Student: The target is an antitoxin VbhA domain-containing protein from Actinomycetes, possibly just one domain of it: MAVSGDPEWAECYPDLFAELTIEQKWSVHNTIASNEMAGWEPTRGNVADLIALTRGAITLEEFVRRGREGLAAKQTSCDDHGCGVHL

The starting binder is a nanobody: ELQLVESGGGLVQAGGSLTVSCAASGFTVGTATMGWSRQAPGKERELVAAILNDDITGYADTVKGRFTISRDNAKNTLYLQMNSLKPEDTAMYYCAKFFFVFNLELAYWGQGTQVTVSG

Structure prediction before any mutation:
Amino acid sequence: MAVSGDPEWAECYPDLFAELTIEQKWSVHNTIASNEMAGWEPTRGNVADLIALTRGAITLEEFVRRGREGLAAKQTSCDDHGCGVHL
Amino acid sequence: ELQLVESGGGLVQAGGSLTVSCAASGFTVGTATMGWSRQAPGKERELVAAILNDDITGYADTVKGRFTISRDNAKNTLYLQMNSLKPEDTAMYYCAKFFFVFNLELAYWGQGTQVTVSG
Repeated sequence: MAVSGDPEWAECYPDLFAELTIEQKWSVHNTIASNEMAGWEPTRGNVADLIALTRGAITLEEFVRRGREGLAAKQTSCDDHGCGVHL
Repeated sequence: ELQLVESGGGLVQAGGSLTVSCAASGFTVGTATMGWSRQAPGKERELVAAILNDDITGYADTVKGRFTISRDNAKNTLYLQMNSLKPEDTAMYYCAKFFFVFNLELAYWGQGTQVTVSG
């Protein structure tokens, strides 16, 4: 659930960000915001993976593996709950 | 234009320490997702450390606890401090700037700096 002062990505997925400190919420948000691929938005799964990496719940190797698999799966995904975070 | 210039590699005894550096130009290190990869002869390139915005870091299991990634934004420079080095750490070490955090194969790489650990 989002709280006052949260970045937009935390407001988009309040359940995913619920256990993060405010500093961690901004770290995740700013990391996503710094991506340089025009027109590309992360999926809910991408955001969850980045949060897991940030919390130390998965290794860097696992994060990379999930990212690779997530890109391959995007073409077949039906779950588009779109979150309009400013580009 | 983007440039990444690695330095600080060399020959080191097992159990020793070494810091490699990556001087960057054409972008601001402090706001980028960056990392270090390594490639030993006959092996695939392996991402060993990454640093995200606001200094959130991640490490490969093989180096966790021994390696530390950091950056100095005033010098626009990325570092990898390597402690308790083992012969298995022998590799060419490459600095990387990642364009998309969710695919860490999409990167600009430096030319690398050789680290050789003798037992």

Where do they meet?

Tutor: On a mostly helical surface. Numbering each chain sequentially, not by an antibody scheme, the binder's CDR2 loop lies against target Ser27, Thr31, Leu53 and Leu60, while CDR3 reaches target Asn35, Trp40, Leu50, Phe63 and Arg68. All structures and binding changes here are computed, not measured.

Student: What do Ile56Thr and Val101Pro do?

Tutor: Ile56 rests on target Ser27 and Thr54; Val101 touches target Thr31 and hydrogen-bonds to Asn35 through its backbone. Predicted affinity falls, so the start remains the running best. The binder cannot be placed reliably, though proline's missing amide hydrogen could be a problem.

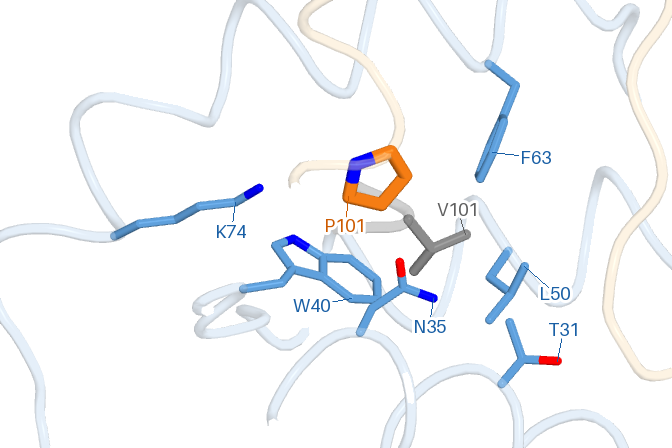
Val101Pro near target Thr31 and Asn35, with the old side chain gray, the new one orange and target residues blue. Throughout, dashed lines are the polar contacts of just the one model drawn; the text goes by what most predictions agree on, which may be fewer bonds.

Student: And Gly58Asn with Phe99Asp?

Tutor: Gly58 grazes target Leu53 and Leu60, and Phe99 grazes target Asn35. Predicted affinity is essentially unchanged, and neither substitution is kept. Asn58 packs against both leucines, while Asp99 makes a backbone hydrogen bond with target Glu36, whose like charge may cancel any benefit.

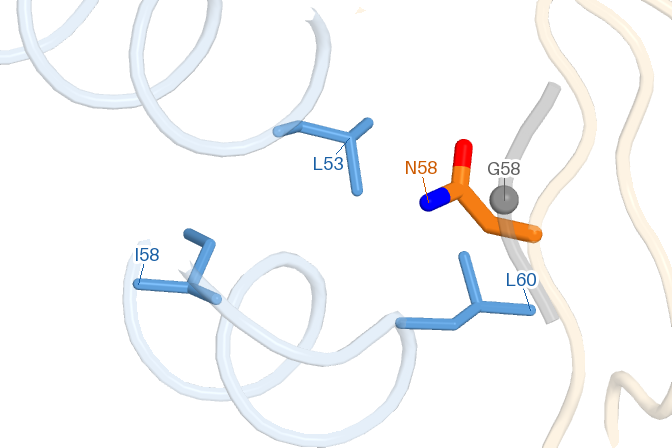
Gly58Asn beside target Leu53 and Leu60.

Student: What about Asp54Tyr and Phe100Tyr?

Tutor: Asp54 touches target Ser27; Phe100 lies against target Asn35, Met37 and Trp40. This design brings a predicted gain and becomes the running best. Tyr54 spreads over target Ser27, Asn30 and Thr31, and Tyr100 keeps Trp40 while hydrogen-bonding to the target's Ala38 backbone. Binder Asn53 also gains a hydrogen bond to target Asn35. Broader packing and the new bonds may both contribute.

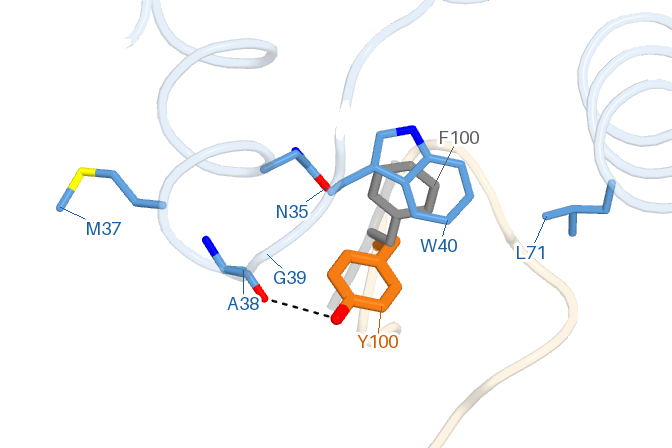
Phe100Tyr beside target Ala38 and Trp40.

Student: How do Asn53Gly and Ile56Thr compare with that?

Tutor: Asn53 bonds to target Asn35, and Ile56 now spans target Ser27, Val28, Leu50, Leu53 and Thr54. The modelled interaction gets weaker. Gly53 only brushes target Thr31, and Thr56 covers less surface, which its hydrogen bond to target Thr54 apparently cannot offset.

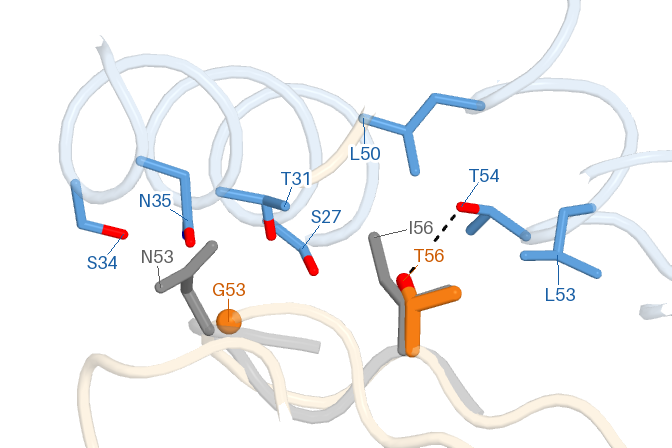
Ile56Thr and Asn53Gly with target Asn35, Leu53 and Thr54.

Student: What happens with Tyr100Leu and Glu105Leu?

Tutor: Tyr100 holds target Ala38 and Trp40, and Glu105 forms a salt bridge with target Arg68. There is a large predicted loss. Leu100 merely skims target Asn35 and Leu105 finds no lasting partner, probably because leucine supplies neither ring, hydroxyl nor charge.

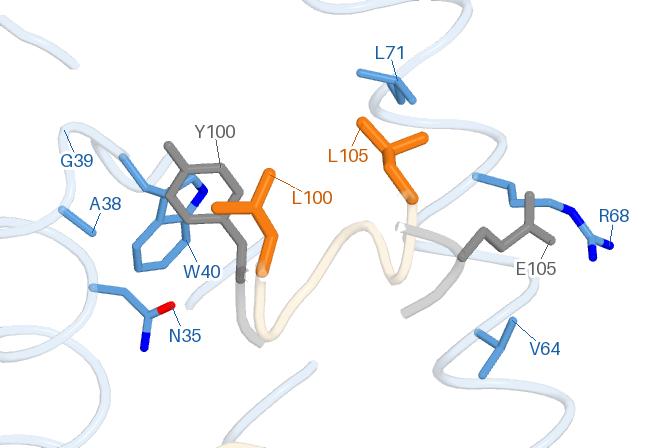
Tyr100Leu and Glu105Leu with target Ala38, Trp40 and Arg68.

Student: And Gly58Asn with Val101Leu?

Tutor: Gly58 lightly touches target Leu53 and Leu60; Val101 meets target Thr31, Asn35 and Phe63. Predicted affinity falls sharply. The binder shifts, Asn58 bonds to the target's Leu53 backbone, and Leu101 contacts target Leu50 and Phe63 without the Asn35 bond. Gly58Asn appeared earlier in a neutral pair, so leucine is the likelier cause.

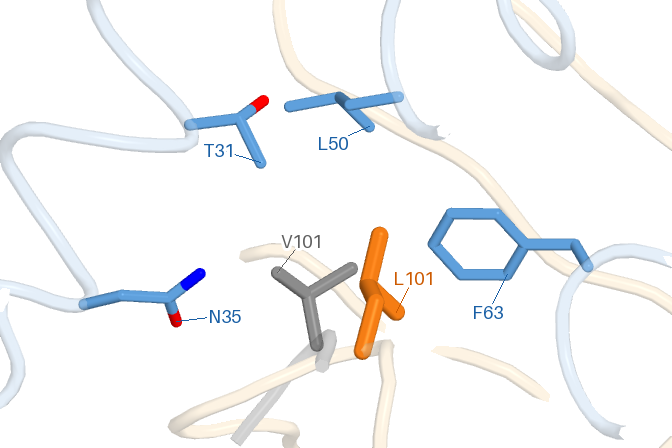
Val101Leu among target Thr31, Asn35, Leu50 and Phe63.

Student: What of Tyr54Trp and Asn103Leu?

Tutor: Tyr54 covers target Ser27, Asn30 and Thr31; Asn103 touches target Trp40 and Leu71. The pair is computed to be unfavorable. Leu103 keeps both neighbors, but Trp54 loses Thr31, and Tyr100's bond to target Ala38 disappears. The new shapes may unsettle the fit nearby.

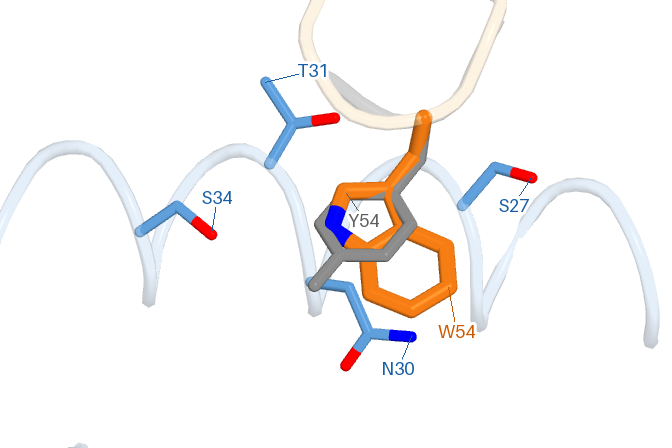
Tyr54Trp beside target Ser27, Asn30 and Thr31.

Student: How about Phe99Ile and Glu105Asp?

Tutor: Phe99 hardly reaches target Asn35, while Glu105 pairs with target Arg68. Predicted affinity rises, making this the running best. Ile99 just brushes target Asn35 and Ala38, and Asp105 keeps the salt bridge, so the contacts don't explain the gain.

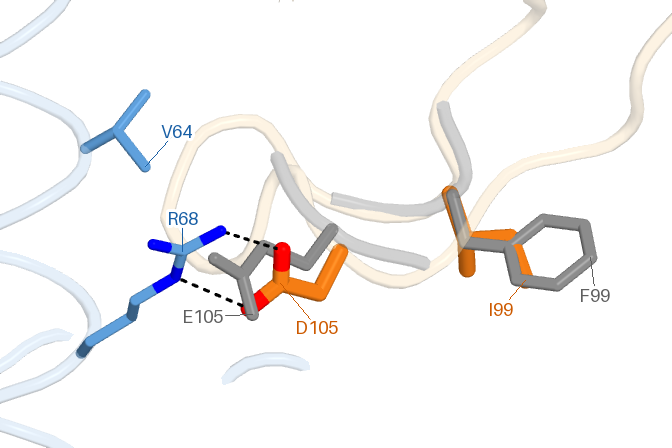
Glu105Asp and Phe99Ile, with target Val64 and Arg68.

Student: What do Leu52Thr and Val101Ser do?

Tutor: Leu52 sits loosely by target Thr31, Leu50 and Leu53; Val101 packs against target Thr31, Asn35 and Phe63. The modelled interaction gets much weaker. Thr52 hydrogen-bonds to Thr31 and Ser101 to Asn35, but Tyr100 leaves target Ala38. Polar groups must shed water to bond, so they may not repay the lost nonpolar packing.

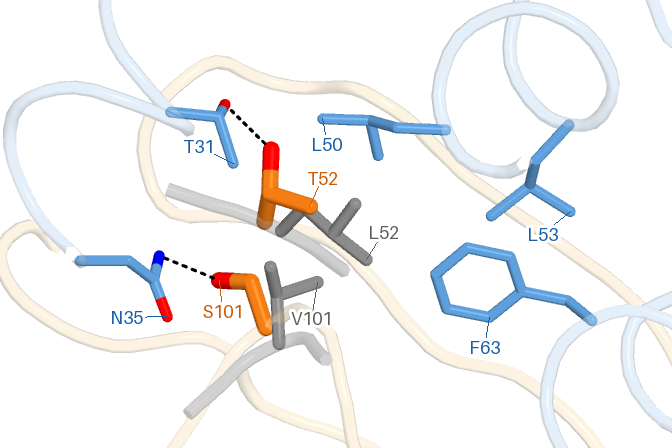
Val101Ser and Leu52Thr with target Thr31, Asn35 and Phe63.

Student: And Tyr54Gln with Tyr100Val?

Tutor: Tyr54 contacts target Ser27 and Asn30, and Tyr100 target Ala38 and Trp40. The design is expected to reduce affinity greatly. Gln54 retains only Ser27 and Val100 only Trp40, suggesting that the tyrosines' breadth and reach matter.

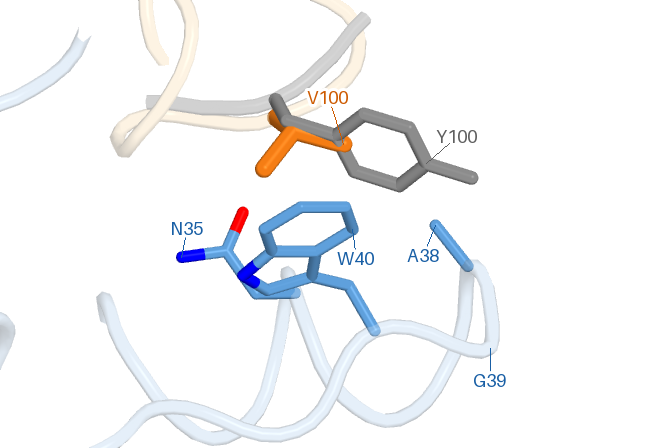
Tyr100Val near target Ala38 and Trp40.

Student: What about Tyr54Leu and Asp105Trp?

Tutor: Tyr54 lies on target Ser27 and Asn30, and Asp105 pairs with target Arg68. The predicted loss is large. No dependable pose emerges to show new contacts, but tryptophan cannot form that salt bridge.

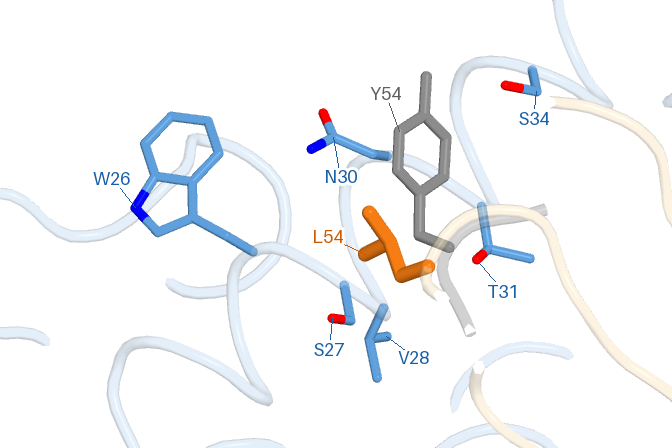
Tyr54Leu laid onto the earlier design's pose, near target Ser27 and Asn30.

Student: How do Ile99Val and Asn103Leu fare?

Tutor: Ile99 skims target Asn35 and Ala38; Asn103 meets target Trp40 and Leu71. Predicted affinity falls. Val99 grazes target Met37, Leu103 keeps only Trp40, and Tyr100 loses its bond to target Ala38. Both designs containing Leu103 lose that bond, which casts suspicion on it without isolating it.

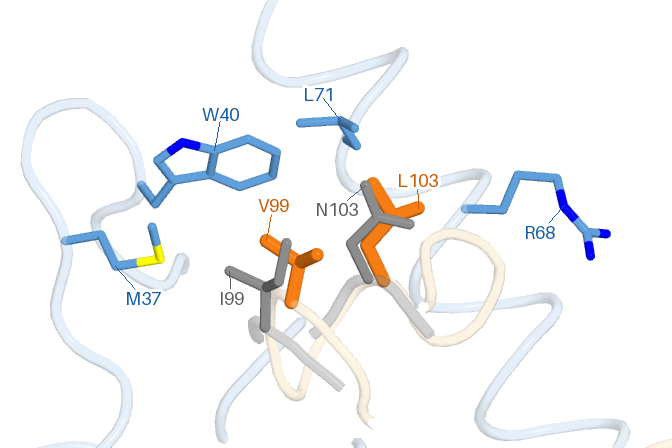
Asn103Leu and Ile99Val with target Met37, Trp40 and Leu71.

Student: And Asn53Lys with Tyr59Phe?

Tutor: Asn53 touches target Thr31 and bonds to Asn35; Tyr59 lightly contacts target Thr59, Leu60 and Glu61. This is computed to be strongly unfavorable. Lys53 and Phe59 make backbone hydrogen bonds with target Thr31 and Leu60, respectively, but the Asn35 bond goes, as does Tyr100's hold on target Ala38. Lysine may be too long to replace a short amide.

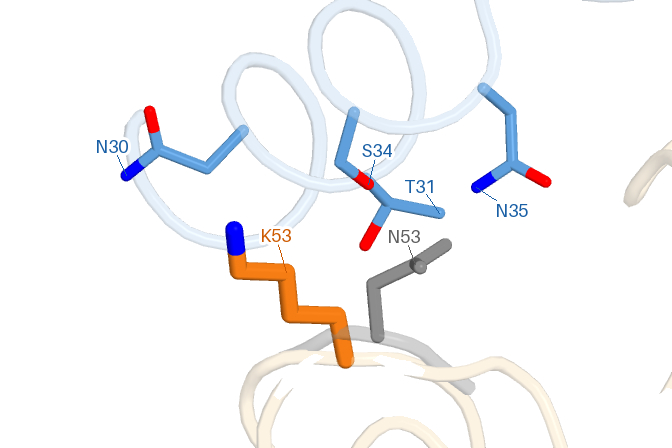
Asn53Lys near target Thr31, Ser34 and Asn35.

Student: What if Tyr59Phe comes with Val101Gln?

Tutor: Tyr59 again sits loosely near target Leu60, and Val101 against target Thr31, Asn35 and Phe63. Predicted affinity drops steeply. Phe59 makes the same backbone bond, while Gln101 bonds to Asn35 but gives up Thr31 and Phe63. Lost packing is a plausible cause, although Phe59 may share the blame.

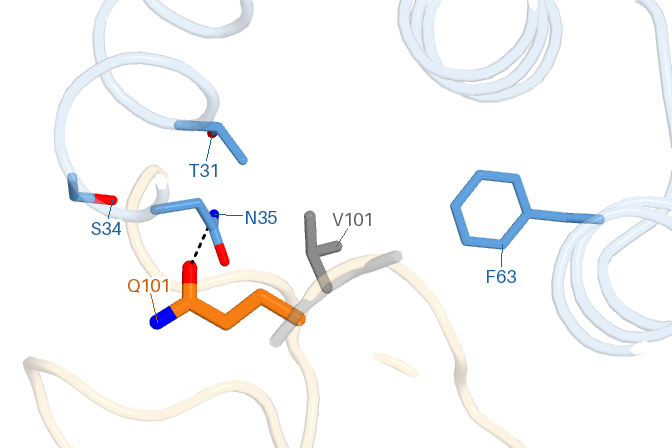
Val101Gln among target Thr31, Asn35 and Phe63.

Student: What do Tyr54Asp and Tyr100Phe do?

Tutor: They restore the starting residues where the tyrosines contact target Ser27, Asn30, Ala38 and Trp40. The modelled interaction weakens. Asp54 has no stable contact, and Phe100 packs against target Asn35, Ala38 and Trp40 but lacks a hydroxyl for bonding. That supports the tyrosine pair without separating their contributions.

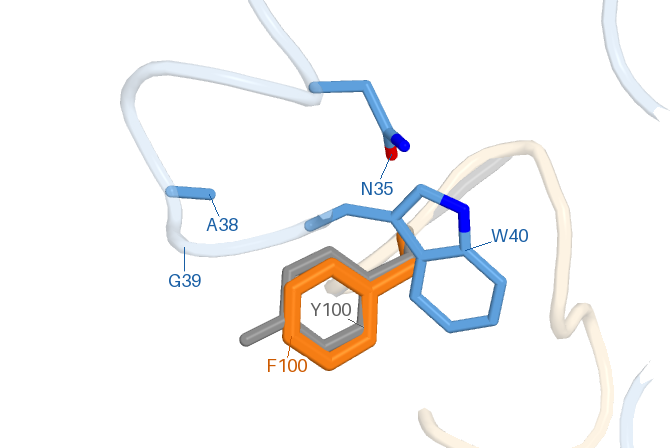
Tyr100Phe beside target Asn35, Ala38 and Trp40.

Student: And Thr33Ala with Asp105Glu?

Tutor: Thr33, in CDR1, has no persistent target contact, and Asp105 pairs with target Arg68. The design is expected to enhance affinity and becomes the running best. Ala33 likewise has no steady partner, and Glu105 keeps the bridge. Binder Asn53 and Ile56 pick up target Ser34 and Leu50, respectively, but the cause of the gain is unclear.

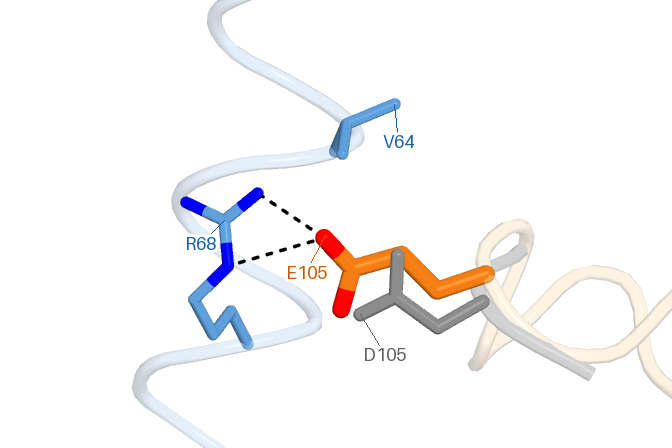
Asp105Glu near target Val64 and Arg68.

Student: How about Gly58Met and Phe102Leu?

Tutor: Gly58 grazes target Leu53 and Leu60; Phe102 nestles among target Asn35, Trp40, Asn46 and Leu50. A large predicted loss follows, with no trustworthy placement of the binder. Leucine might underfill that pocket, or methionine might crowd the interface.

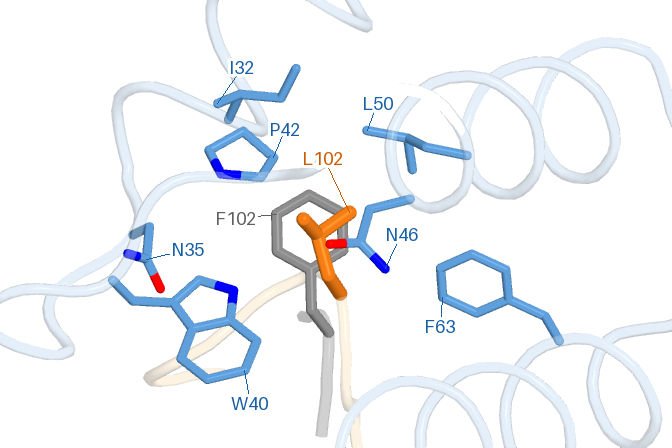
Phe102Leu among target Trp40, Asn46 and Leu50.

Student: What happens with Tyr54Gln and Val101Phe?

Tutor: Tyr54 rests on target Ser27 and Asn30, and Val101 on target Thr31 and Asn35. The modelled interaction becomes far weaker. Gln54 has no lasting contact. Phe101 keeps its backbone bond and extends to target Ile32, Pro42, Asn46 and Leu50, but binder Asn53 loses its bond to target Asn35. The extra bulk may rearrange its neighbors.

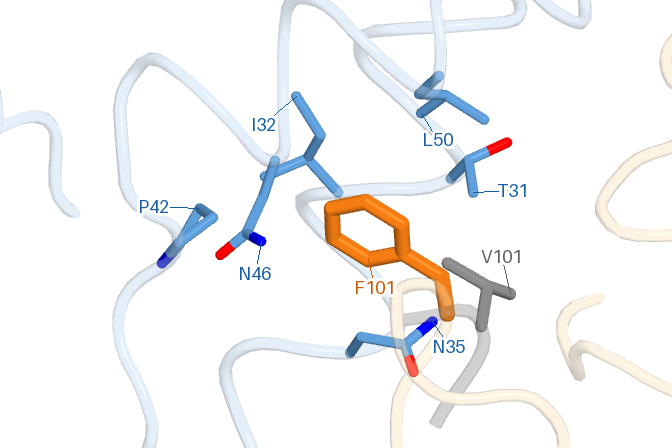
Val101Phe among target Ile32, Asn35, Pro42 and Leu50.

Student: Which design is best overall?

Tutor: The one carrying Thr33Ala, Asp54Tyr, Phe99Ile and Phe100Tyr, with position 105 back to glutamate. Its modelled interface is confident, and its predicted gain over the start is large: ELQLVESGGGLVQAGGSLTVSCAASGFTVGTAAMGWSRQAPGKERELVAAILNYDITGYADTVKGRFTISRDNAKNTLYLQMNSLKPEDTAMYYCAKFIYVFNLELAYWGQGTQVTVSG

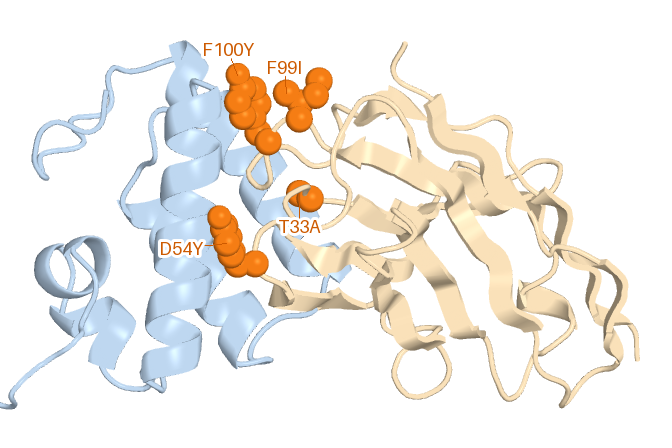
The final complex, with the target pale blue, the binder pale orange and side chains that differ from the start as orange spheres.

Student: So what does this target want from a binder?

Tutor: Substitutions come in pairs here, so individual preferences are inferences. In CDR3, the predictions favor tyrosine at 100 for target Ala38 and Trp40, compact nonpolar valine at 101 with its backbone bond to target Asn35, and phenylalanine at 102 between target Trp40 and Leu50. They also favor keeping Asn103, and an acid at 105 for target Arg68.

In CDR2, they favor a short amide at 53 for target Asn35, tyrosine at 54 over target Ser27 and Asn30, and isoleucine at 56 against target Val28, Leu50 and Leu53. They argue against larger, polar or proline residues at 101, removing the rings at 54, 100 or 102, losing the charge at 105, and trading nonpolar packing for extra hydrogen bonds.